The binder covered a mostly helical surface of a helix-turn-helix protein from Eubacteriales, where charged and polar side chains lay among leucines and an aromatic ring. The binder was a nanobody, a single antibody domain with three variable loops (CDR1, CDR2 and CDR3) on a framework. All structures and binding outcomes here were computed, and none was measured.

Target sequence: MTREEKAKKLAKLLEYERLKRGMTQQEFSELLGIPRSSVTSYLLGNTLPGAKKIKIISQKLNLDIPKLLIE

Starting nanobody, numbered sequentially rather than by an antibody scheme: EVQLVESGGGLVQPGGSLRLSCTASGMISGINAVGWYRQAPGNQRELAATIFSDGFAMYADSVKGRFTISRDKNTVYLQMNSLKPEDTAVYYCHLSSYDRGGSDIDYWGQGTQVTVSS

This is the structural model for those sequences.
Amino acid sequence: MTREEKAKKLAKLLEYERLKRGMTQQEFSELLGIPRSSVTSYLLGNTLPGAKKIKIISQKLNLDIPKLLIE
Amino acid sequence: EVQLVESGGGLVQPGGSLRLSCTASGMISGINAVGWYRQAPGNQRELAATIFSDGFAMYADSVKGRFTISRDKNTVYLQMNSLKPEDTAVYYCHLSSYDRGGSDIDYWGQGTQVTVSS
Repeated sequence: MTREEKAKKLAKLLEYERLKRGMTQQEFSELLGIPRSSVTSYLLGNTLPGAKKIKIISQKLNLDIPKLLIE
Repeated sequence: EVQLVESGGGLVQPGGSLRLSCTASGMISGINAVGWYRQAPGNQRELAATIFSDGFAMYADSVKGRFTISRDKNTVYLQMNSLKPEDTAVYYCHLSSYDRGGSDIDYWGQGTQVTVSS
């Protein structure tokens, strides 16, 4: 799976979690502790956060995001 | 400007099936996802199923294996099989889109009642 394919898959996973929680992008960025502009870029599938940031996101969402990206 | 029209709700016995439809009209650009939320009396609205613009679908655990979301042009379908009384709710179509700056835009239908009872 390329970096671009991972970024697009992560975007869908994050968008699903945002929609599931009924949150705006701003509220979601506050949950994650990540700047709004970075979260917007992740949700659009434009950038892939680094491994340390993916771990933080996984902890905040209580999900194993590295495993979900492989499936 | 954008209108979502739901149909296909009704009364069905446990174990039965229903197929919901959501047709979008108007100028729609930047569609990210279309989904179905449901709300039973006294409960919060919950996301049941979502289909993204590339056809990828995700489901709540409570409906996995029983519900299938699909899209054909401007219409999104929710096939609901093996229905249970706990599936009784008003089902709302929801369309998520983004503006040019990446800000979220949401559209909602008026809802269609699904009742599962013997």

In the starting model, CDR2 and nearby framework residues lay against the target's Lys12, Leu13, Glu15, Tyr16, Leu19 and Lys20. CDR1 reached the target's Glu15, as did CDR3, which also met Arg18, Gln25 and Leu44. Each round made substitutions in the best design so far, called the reference.

## Round 1: positions 30 and 32

Once p.Gly30Ser + p.Asn32Tyr was made, the predicted interaction with the target was strengthened, and this variant became the reference. In CDR1, Asn32 had hydrogen-bonded to the target's Glu15. The longer tyrosine packed against Glu15 and hydrogen-bonded to the target's backbone at Leu43. In CDR3, Tyr98 and Asp104 also gained contacts with the target's Gln25. Position 30 made no steady contact in either form, so the tyrosine was the likelier contributor, though it was not tested alone.

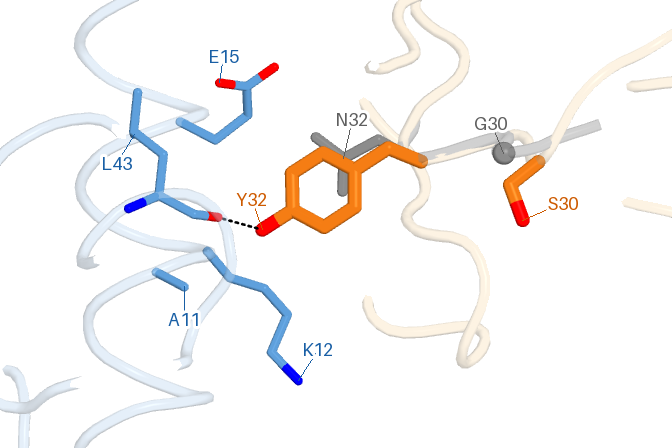
Close-up of p.Gly30Ser + p.Asn32Tyr, with old side chains in gray, new ones in orange, and the target's Ala11, Lys12, Glu15 and Leu43 in blue. These views use one predicted model apiece and draw its polar contacts as dashes; only those that persist from model to model count as bonds in the text.

## Round 2: positions 52 and 54

Versus the reference, p.Phe52Trp + p.Asp54Gln was predicted to bind far worse and was dropped. In CDR2, Phe52 had rested on the target's Lys12 and Glu15, while Asp54 formed a salt bridge with Lys12. The variant could not be placed reliably on the target. Tryptophan may have been too bulky, and glutamine lacks the charge that complements lysine.

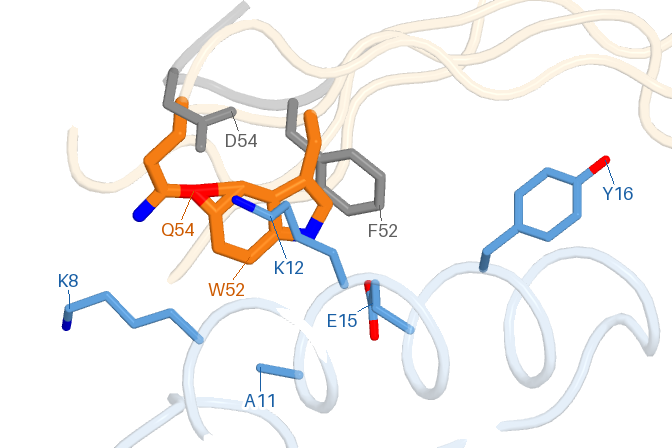
The p.Phe52Trp + p.Asp54Gln variant laid onto the reference pose, near the target's Lys12, Glu15 and Tyr16.

## Round 3: positions 31 and 103

The pair p.Ile31Tyr + p.Ser103Asp probably improved binding, according to the prediction, and was carried forward. Ser103 in CDR3 had only grazed the target's Gln25 and Arg36, whereas aspartate formed a salt bridge with Arg36. Position 31 in CDR1 had no lasting contact before or after. The new charge pairing was a plausible explanation, but an indirect effect of Tyr31 remained possible.

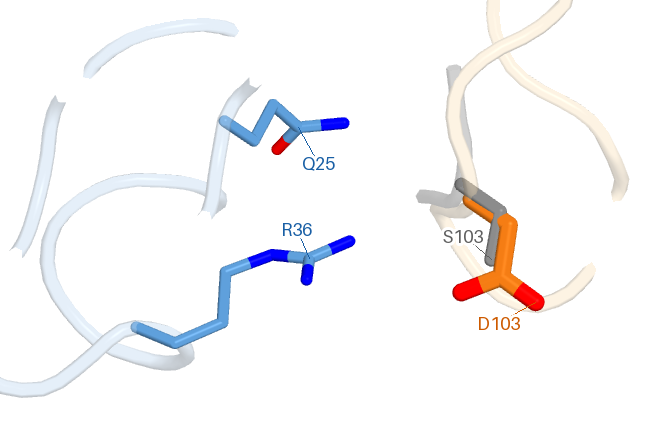
Close-up of p.Ser103Asp with the target's Gln25 and Arg36.

## Round 4: positions 54 and 98

When p.Asp54Gly + p.Tyr98Asp was introduced, predicted binding declined sharply, and the reference stayed. No dependable binding arrangement emerged. Glycine removed the CDR2 side chain that had packed and paired with the target's Lys12. In CDR3, a short acid replaced the ring resting on the target's Leu44, and a carboxylate is a poor partner for leucine. Either loss could have been responsible.

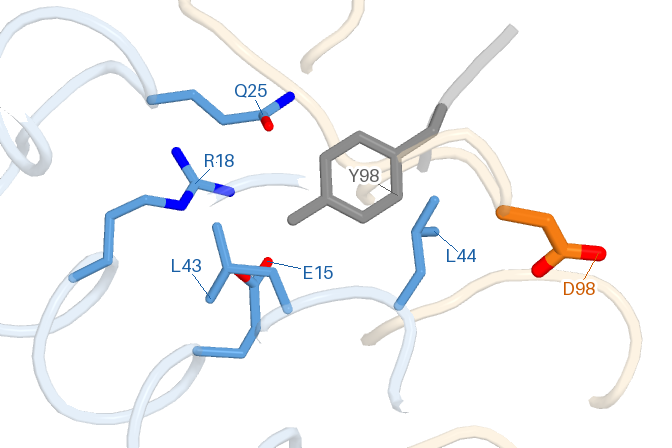
Position 98 of the p.Asp54Gly + p.Tyr98Asp variant laid onto the reference pose, near the target's Glu15, Arg18, Leu43 and Leu44.

## Round 5: positions 98 and 102

With p.Tyr98Phe + p.Gly102Leu in place, the modelled interaction was undermined, so neither was kept. Phenylalanine maintained the tyrosine's packing on the target's Leu44 and also reached Leu43. Gly102, however, had hydrogen-bonded through its backbone to the target's Gln25, and leucine held no steady contact. Glycine allows backbone shapes that other residues resist, so CDR3 may have lost a useful turn, although the missing tyrosine hydroxyl could also have mattered.

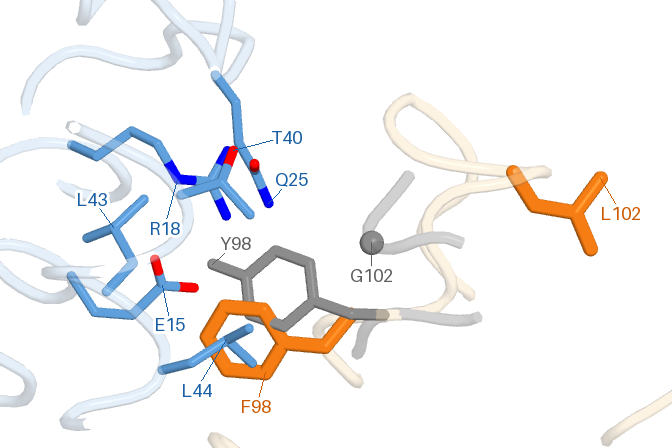
Close-up of p.Tyr98Phe + p.Gly102Leu with the target's Gln25, Thr40, Leu43 and Leu44.

## Round 6: position 106

Compared with the reference, p.Asp106Phe bound worse in the prediction and was set aside. Asp106, late in CDR3, had no regular partner on the target. The phenylalanine merely brushed the target's Arg18, Leu19 and Met23, so it seemed to add greasy surface without burying much of it. The contacts did not otherwise explain the decline.

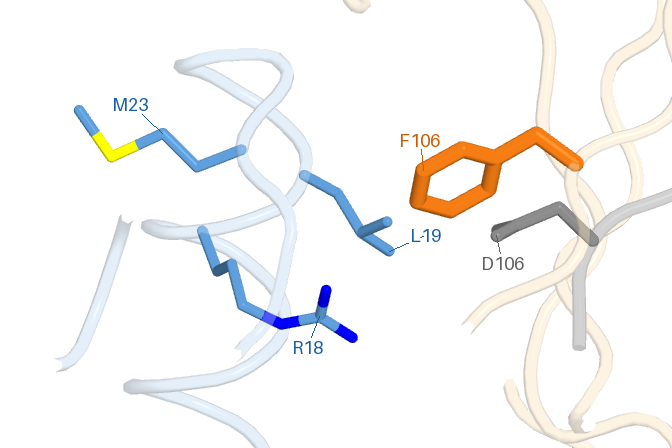
Close-up of p.Asp106Phe with the target's Arg18, Leu19 and Met23.

## Round 7: positions 98 and 103

The pair p.Tyr98Lys + p.Asp103His made little difference to predicted binding and was not adopted. Lys98 kept the packing on the target's Leu44, added Leu43 and formed a salt bridge with Glu15, but it also sat near the like-charged Arg18. His103 gave up the salt bridge to the target's Arg36.

Elsewhere, the binder's Tyr37, Ser96 and Asp104 lost hydrogen bonds, and Asp104 came close to the target's negative Glu15. Gains and losses may have cancelled on this surface of mixed charge.

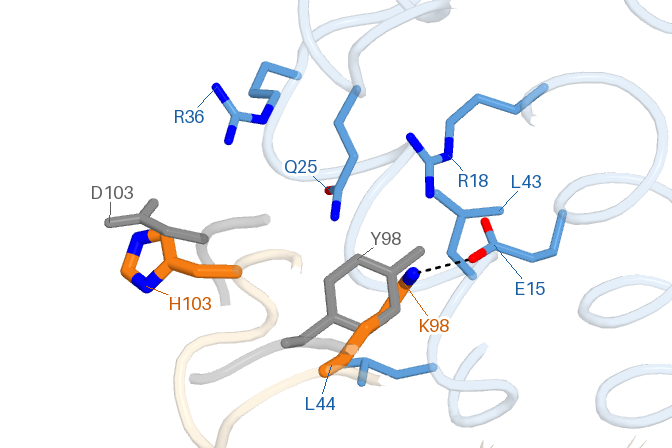
Close-up of p.Tyr98Lys + p.Asp103His with the target's Glu15, Arg18, Arg36, Leu43 and Leu44.

## Round 8: positions 32 and 103

When p.Tyr32Asn + p.Asp103Asn was introduced, computed binding held about steady, and the reference was retained. Asn32 traded the tyrosine's packing on the target's Glu15 and Leu43 for a hydrogen bond to Glu15. Neutral Asn103 lost the salt bridge and only skimmed the target's Gln25 and Arg36. A new hydrogen bond from the binder's Tyr98 to the target's Arg18 may have compensated. The result cautioned against crediting the earlier gains entirely to Tyr32 and Asp103.

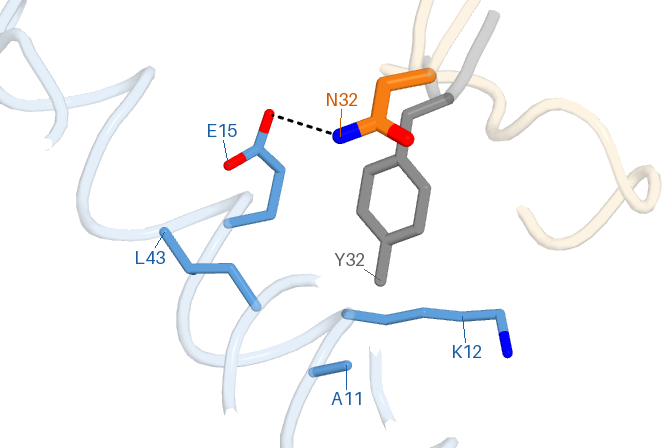
Close-up of p.Tyr32Asn with the target's Ala11, Lys12, Glu15 and Leu43.

## Round 9: positions 54 and 58

Once p.Asp54Ser + p.Met58Ile was made, the predicted interaction was severely weakened, and the variant was discarded. Its position on the target became uncertain. Serine could not reproduce the salt bridge from Asp54 to the target's Lys12. Further along CDR2, flexible Met58 had lain across the target's Leu13 and Tyr16, a fit that the shorter, branched isoleucine might not match.

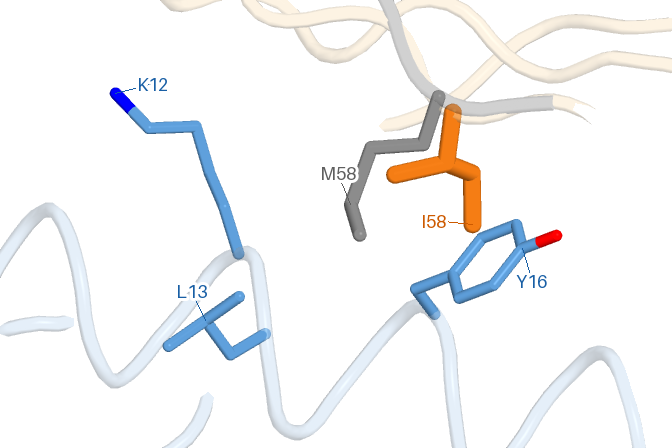
Position 58 of the p.Asp54Ser + p.Met58Ile variant laid onto the reference pose, near the target's Lys12, Leu13 and Tyr16.

## Round 10: position 97

Versus the reference, p.Ser97Gly was predicted to bind better, and it became the new reference. Neither serine nor glycine at this CDR3 position touched the target consistently. Further along the loop, Asp104 lost a hydrogen bond to the target's Gln25 but gained a salt bridge with Arg36. This substitution stood alone, so the gain belonged to it, perhaps because a freer backbone let the loop settle toward the arginine.

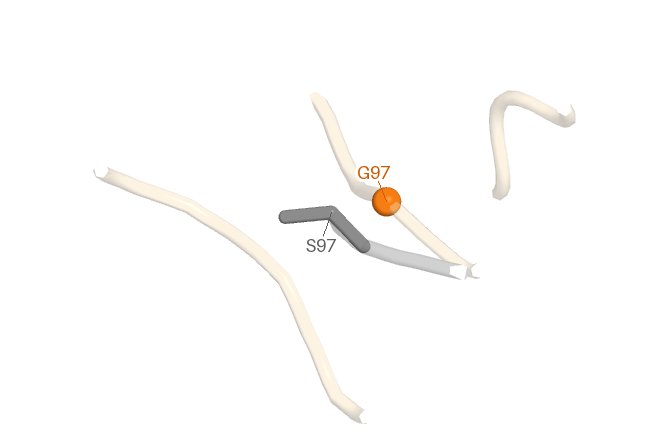
Close-up of p.Ser97Gly, with no target residue near enough to be drawn.

## Round 11: positions 54 and 58

The pair p.Asp54Asn + p.Met58Ile greatly impaired predicted binding and was rejected. The model found no convincing placement to replace one in which Asp54 paired with the target's Lys12 and Met58 lay on Tyr16. Asparagine is nearly the shape of aspartate but neutral, which hinted that charge mattered. Because Ile58 was again present, it could equally have been the cause.

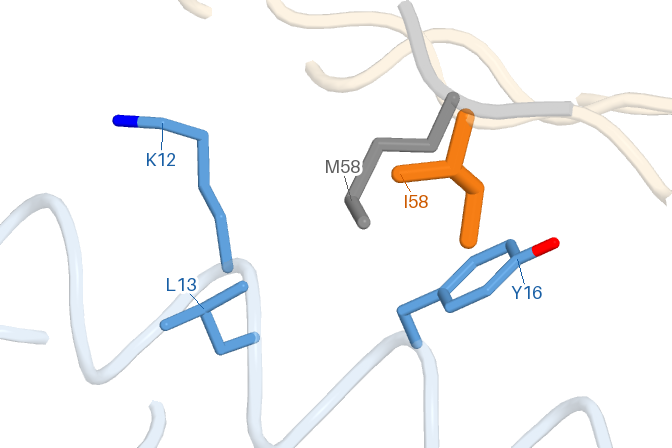
Position 58 of the p.Asp54Asn + p.Met58Ile variant laid onto the reference pose, near the target's Lys12, Leu13 and Tyr16.

## Round 12: positions 52 and 102

When p.Phe52Glu + p.Gly102Leu was introduced, modelled binding fell steeply, and the reference stood. No trustworthy complex was obtained. Phe52 had packed on the target's Lys12, Glu15 and Tyr16, so glutamate removed a ring and risked repulsion from Glu15. Gly102 by then only lightly touched the target's Gln25 and Thr40, but leucine may still have distorted CDR3.

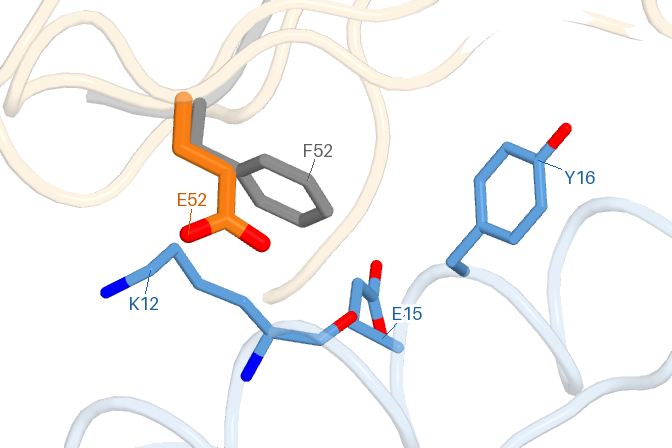
Position 52 of the p.Phe52Glu + p.Gly102Leu variant laid onto the reference pose, near the target's Lys12, Glu15 and Tyr16.

## Round 13: position 106

Once p.Asp106Phe was made in the Gly97-containing reference, the predicted interaction was badly undermined, and it was not kept. Unlike the aspartate, the ring found a partner, the target's Thr24. The binder's Met58 and Tyr98 gained contacts too, but its Tyr32 lost its hold on the target's Glu15, Gln25 and Leu43. New contacts at the edge apparently did not repay the disturbance to CDR1.

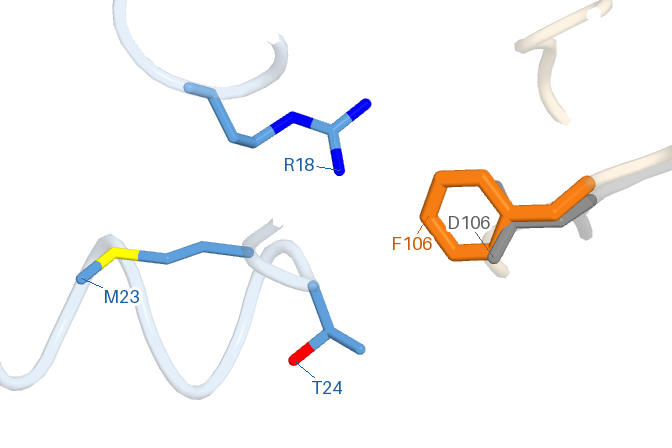
Close-up of p.Asp106Phe with the target's Arg18, Met23 and Thr24.

## Round 14: positions 50 and 52

Against the reference, p.Thr50Arg + p.Phe52Met was expected to bind far worse and went no further. Its binding mode could not be established. In CDR2, Thr50 and Phe52 had both packed on the target's Tyr16, with Phe52 also covering Lys12 and Glu15. A long, charged arginine may not have fitted the threonine's space, and methionine, although hydrophobic, lacks a flat aromatic face.

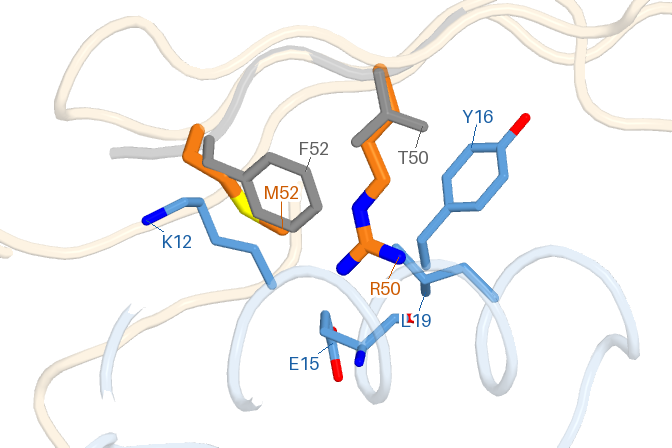
The p.Thr50Arg + p.Phe52Met variant laid onto the reference pose, near the target's Lys12, Glu15, Tyr16 and Leu19.

## Round 15: position 102

On its own, p.Gly102Asp strongly impaired computed binding, so glycine stayed. Where glycine had grazed the target's Gln25 and Thr40, aspartate made a salt bridge and a backbone hydrogen bond to Arg36. Yet the binder's Tyr32 lost its contacts with the target's Glu15, Gln25 and Leu43, while Tyr98 took up packing on Glu15 and Leu43. An attractive charge pair seemed to have come at the cost of rearranging the loops.

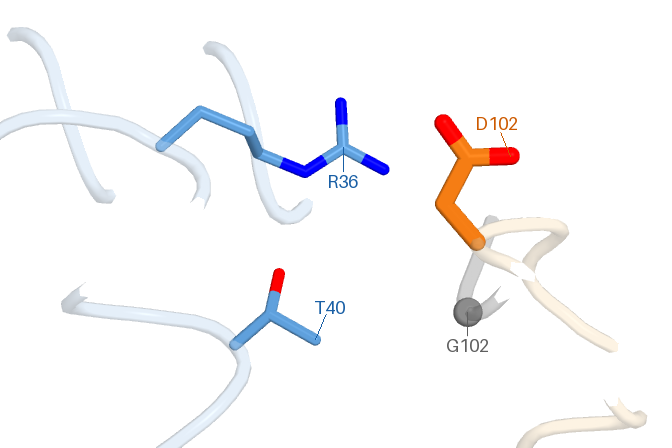
Close-up of p.Gly102Asp with the target's Arg36 and Thr40.

## Round 16: positions 59 and 98

When p.Tyr59Asp + p.Tyr98Trp was introduced, predicted binding declined greatly, and the pair was dropped. Position 59 in CDR2 kept its hydrogen bond to the target's Tyr16, which used the binder's backbone. Trp98 lost the tyrosine's packing on the target's Leu44, as did the binder's Tyr32. The salt bridges from Asp103 to the target's Arg36 and from Asp104 to its Arg18 also disappeared. The larger ring may have displaced CDR3, though Asp59 could have contributed.

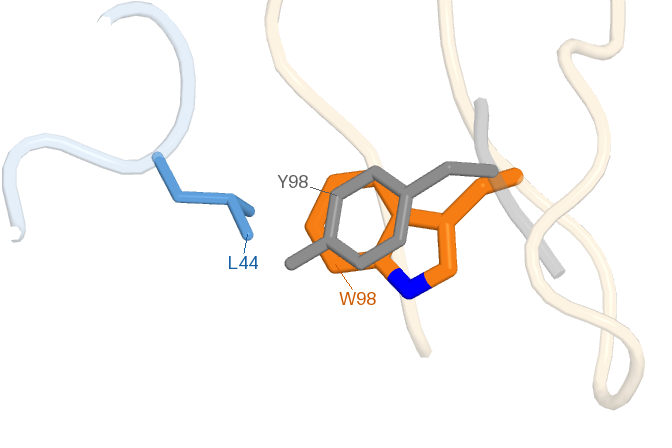
Close-up of p.Tyr98Trp with the target's Leu44.

## Round 17: positions 52 and 102

With p.Phe52Pro + p.Gly102Asp made, the modelled interaction was much weaker, and the reference was unchanged. The prediction settled on no reliable pose. Proline removed the ring covering the target's Lys12, Glu15 and Tyr16 and would constrain the CDR2 backbone. Asp102 replaced a glycine that lightly touched the target's Gln25 and Thr40, and had already been costly alone, so the proline's share was unclear.

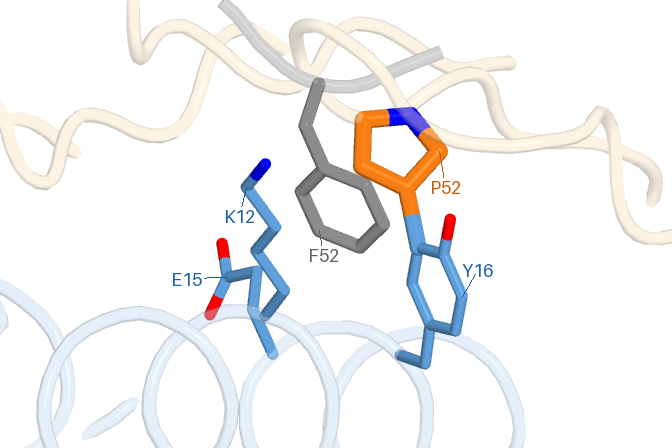
Position 52 of the p.Phe52Pro + p.Gly102Asp variant laid onto the reference pose, near the target's Lys12, Glu15 and Tyr16.

## The resulting design

The best design came from round 10 and carried p.Gly30Ser + p.Ile31Tyr + p.Asn32Tyr + p.Ser97Gly + p.Ser103Asp. It was predicted to bind far better than the starting nanobody, with a confidently modelled interface.

Final sequence: EVQLVESGGGLVQPGGSLRLSCTASGMISSYYAVGWYRQAPGNQRELAATIFSDGFAMYADSVKGRFTISRDKNTVYLQMNSLKPEDTAVYYCHLSGYDRGGDDIDYWGQGTQVTVSS

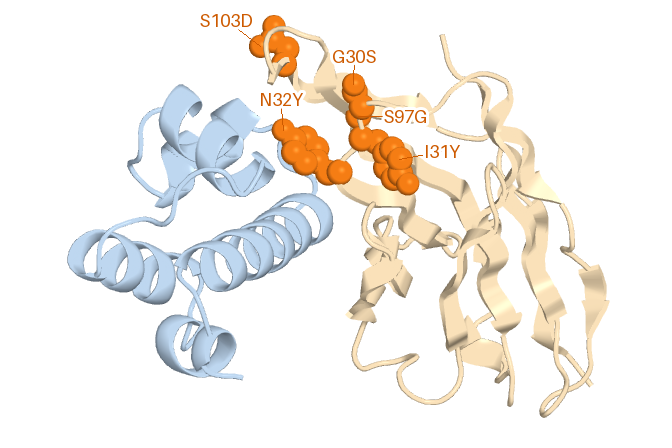
The final complex, with the target in pale blue, the binder in pale orange and side chains that differ from the start as orange spheres.

## What this target wants

The predictions favored preserving the CDR2 face: Phe52 over the target's Lys12, Glu15 and Tyr16, acidic Asp54 and aromatic Phe56 at Lys12, and small Thr50 and flexible Met58 against Tyr16. Every variant altering binder position 52 or 54 fared far worse, although each carried a second substitution. Framework Tyr37 and Leu47, never varied, extended this face to the target's Leu19.

On the other side, the models favored the binder's Tyr32 and Tyr98 against the target's Leu43 and Leu44 patch, Ser96 hydrogen-bonding to Glu15 and Arg18, and acids at binder positions 103 and 104 facing the target's arginines. Tyr32, Tyr98 and Asp103 could be replaced in certain pairs with little predicted change. Glycine was preferred at binder positions 97 and 102, probably for loop shape.

The predictions argued against phenylalanine at binder position 106, added side chains at 102 and, less certainly, tryptophan or aspartate at 98. They favored an added contact only when the rest of the interface stayed largely in place.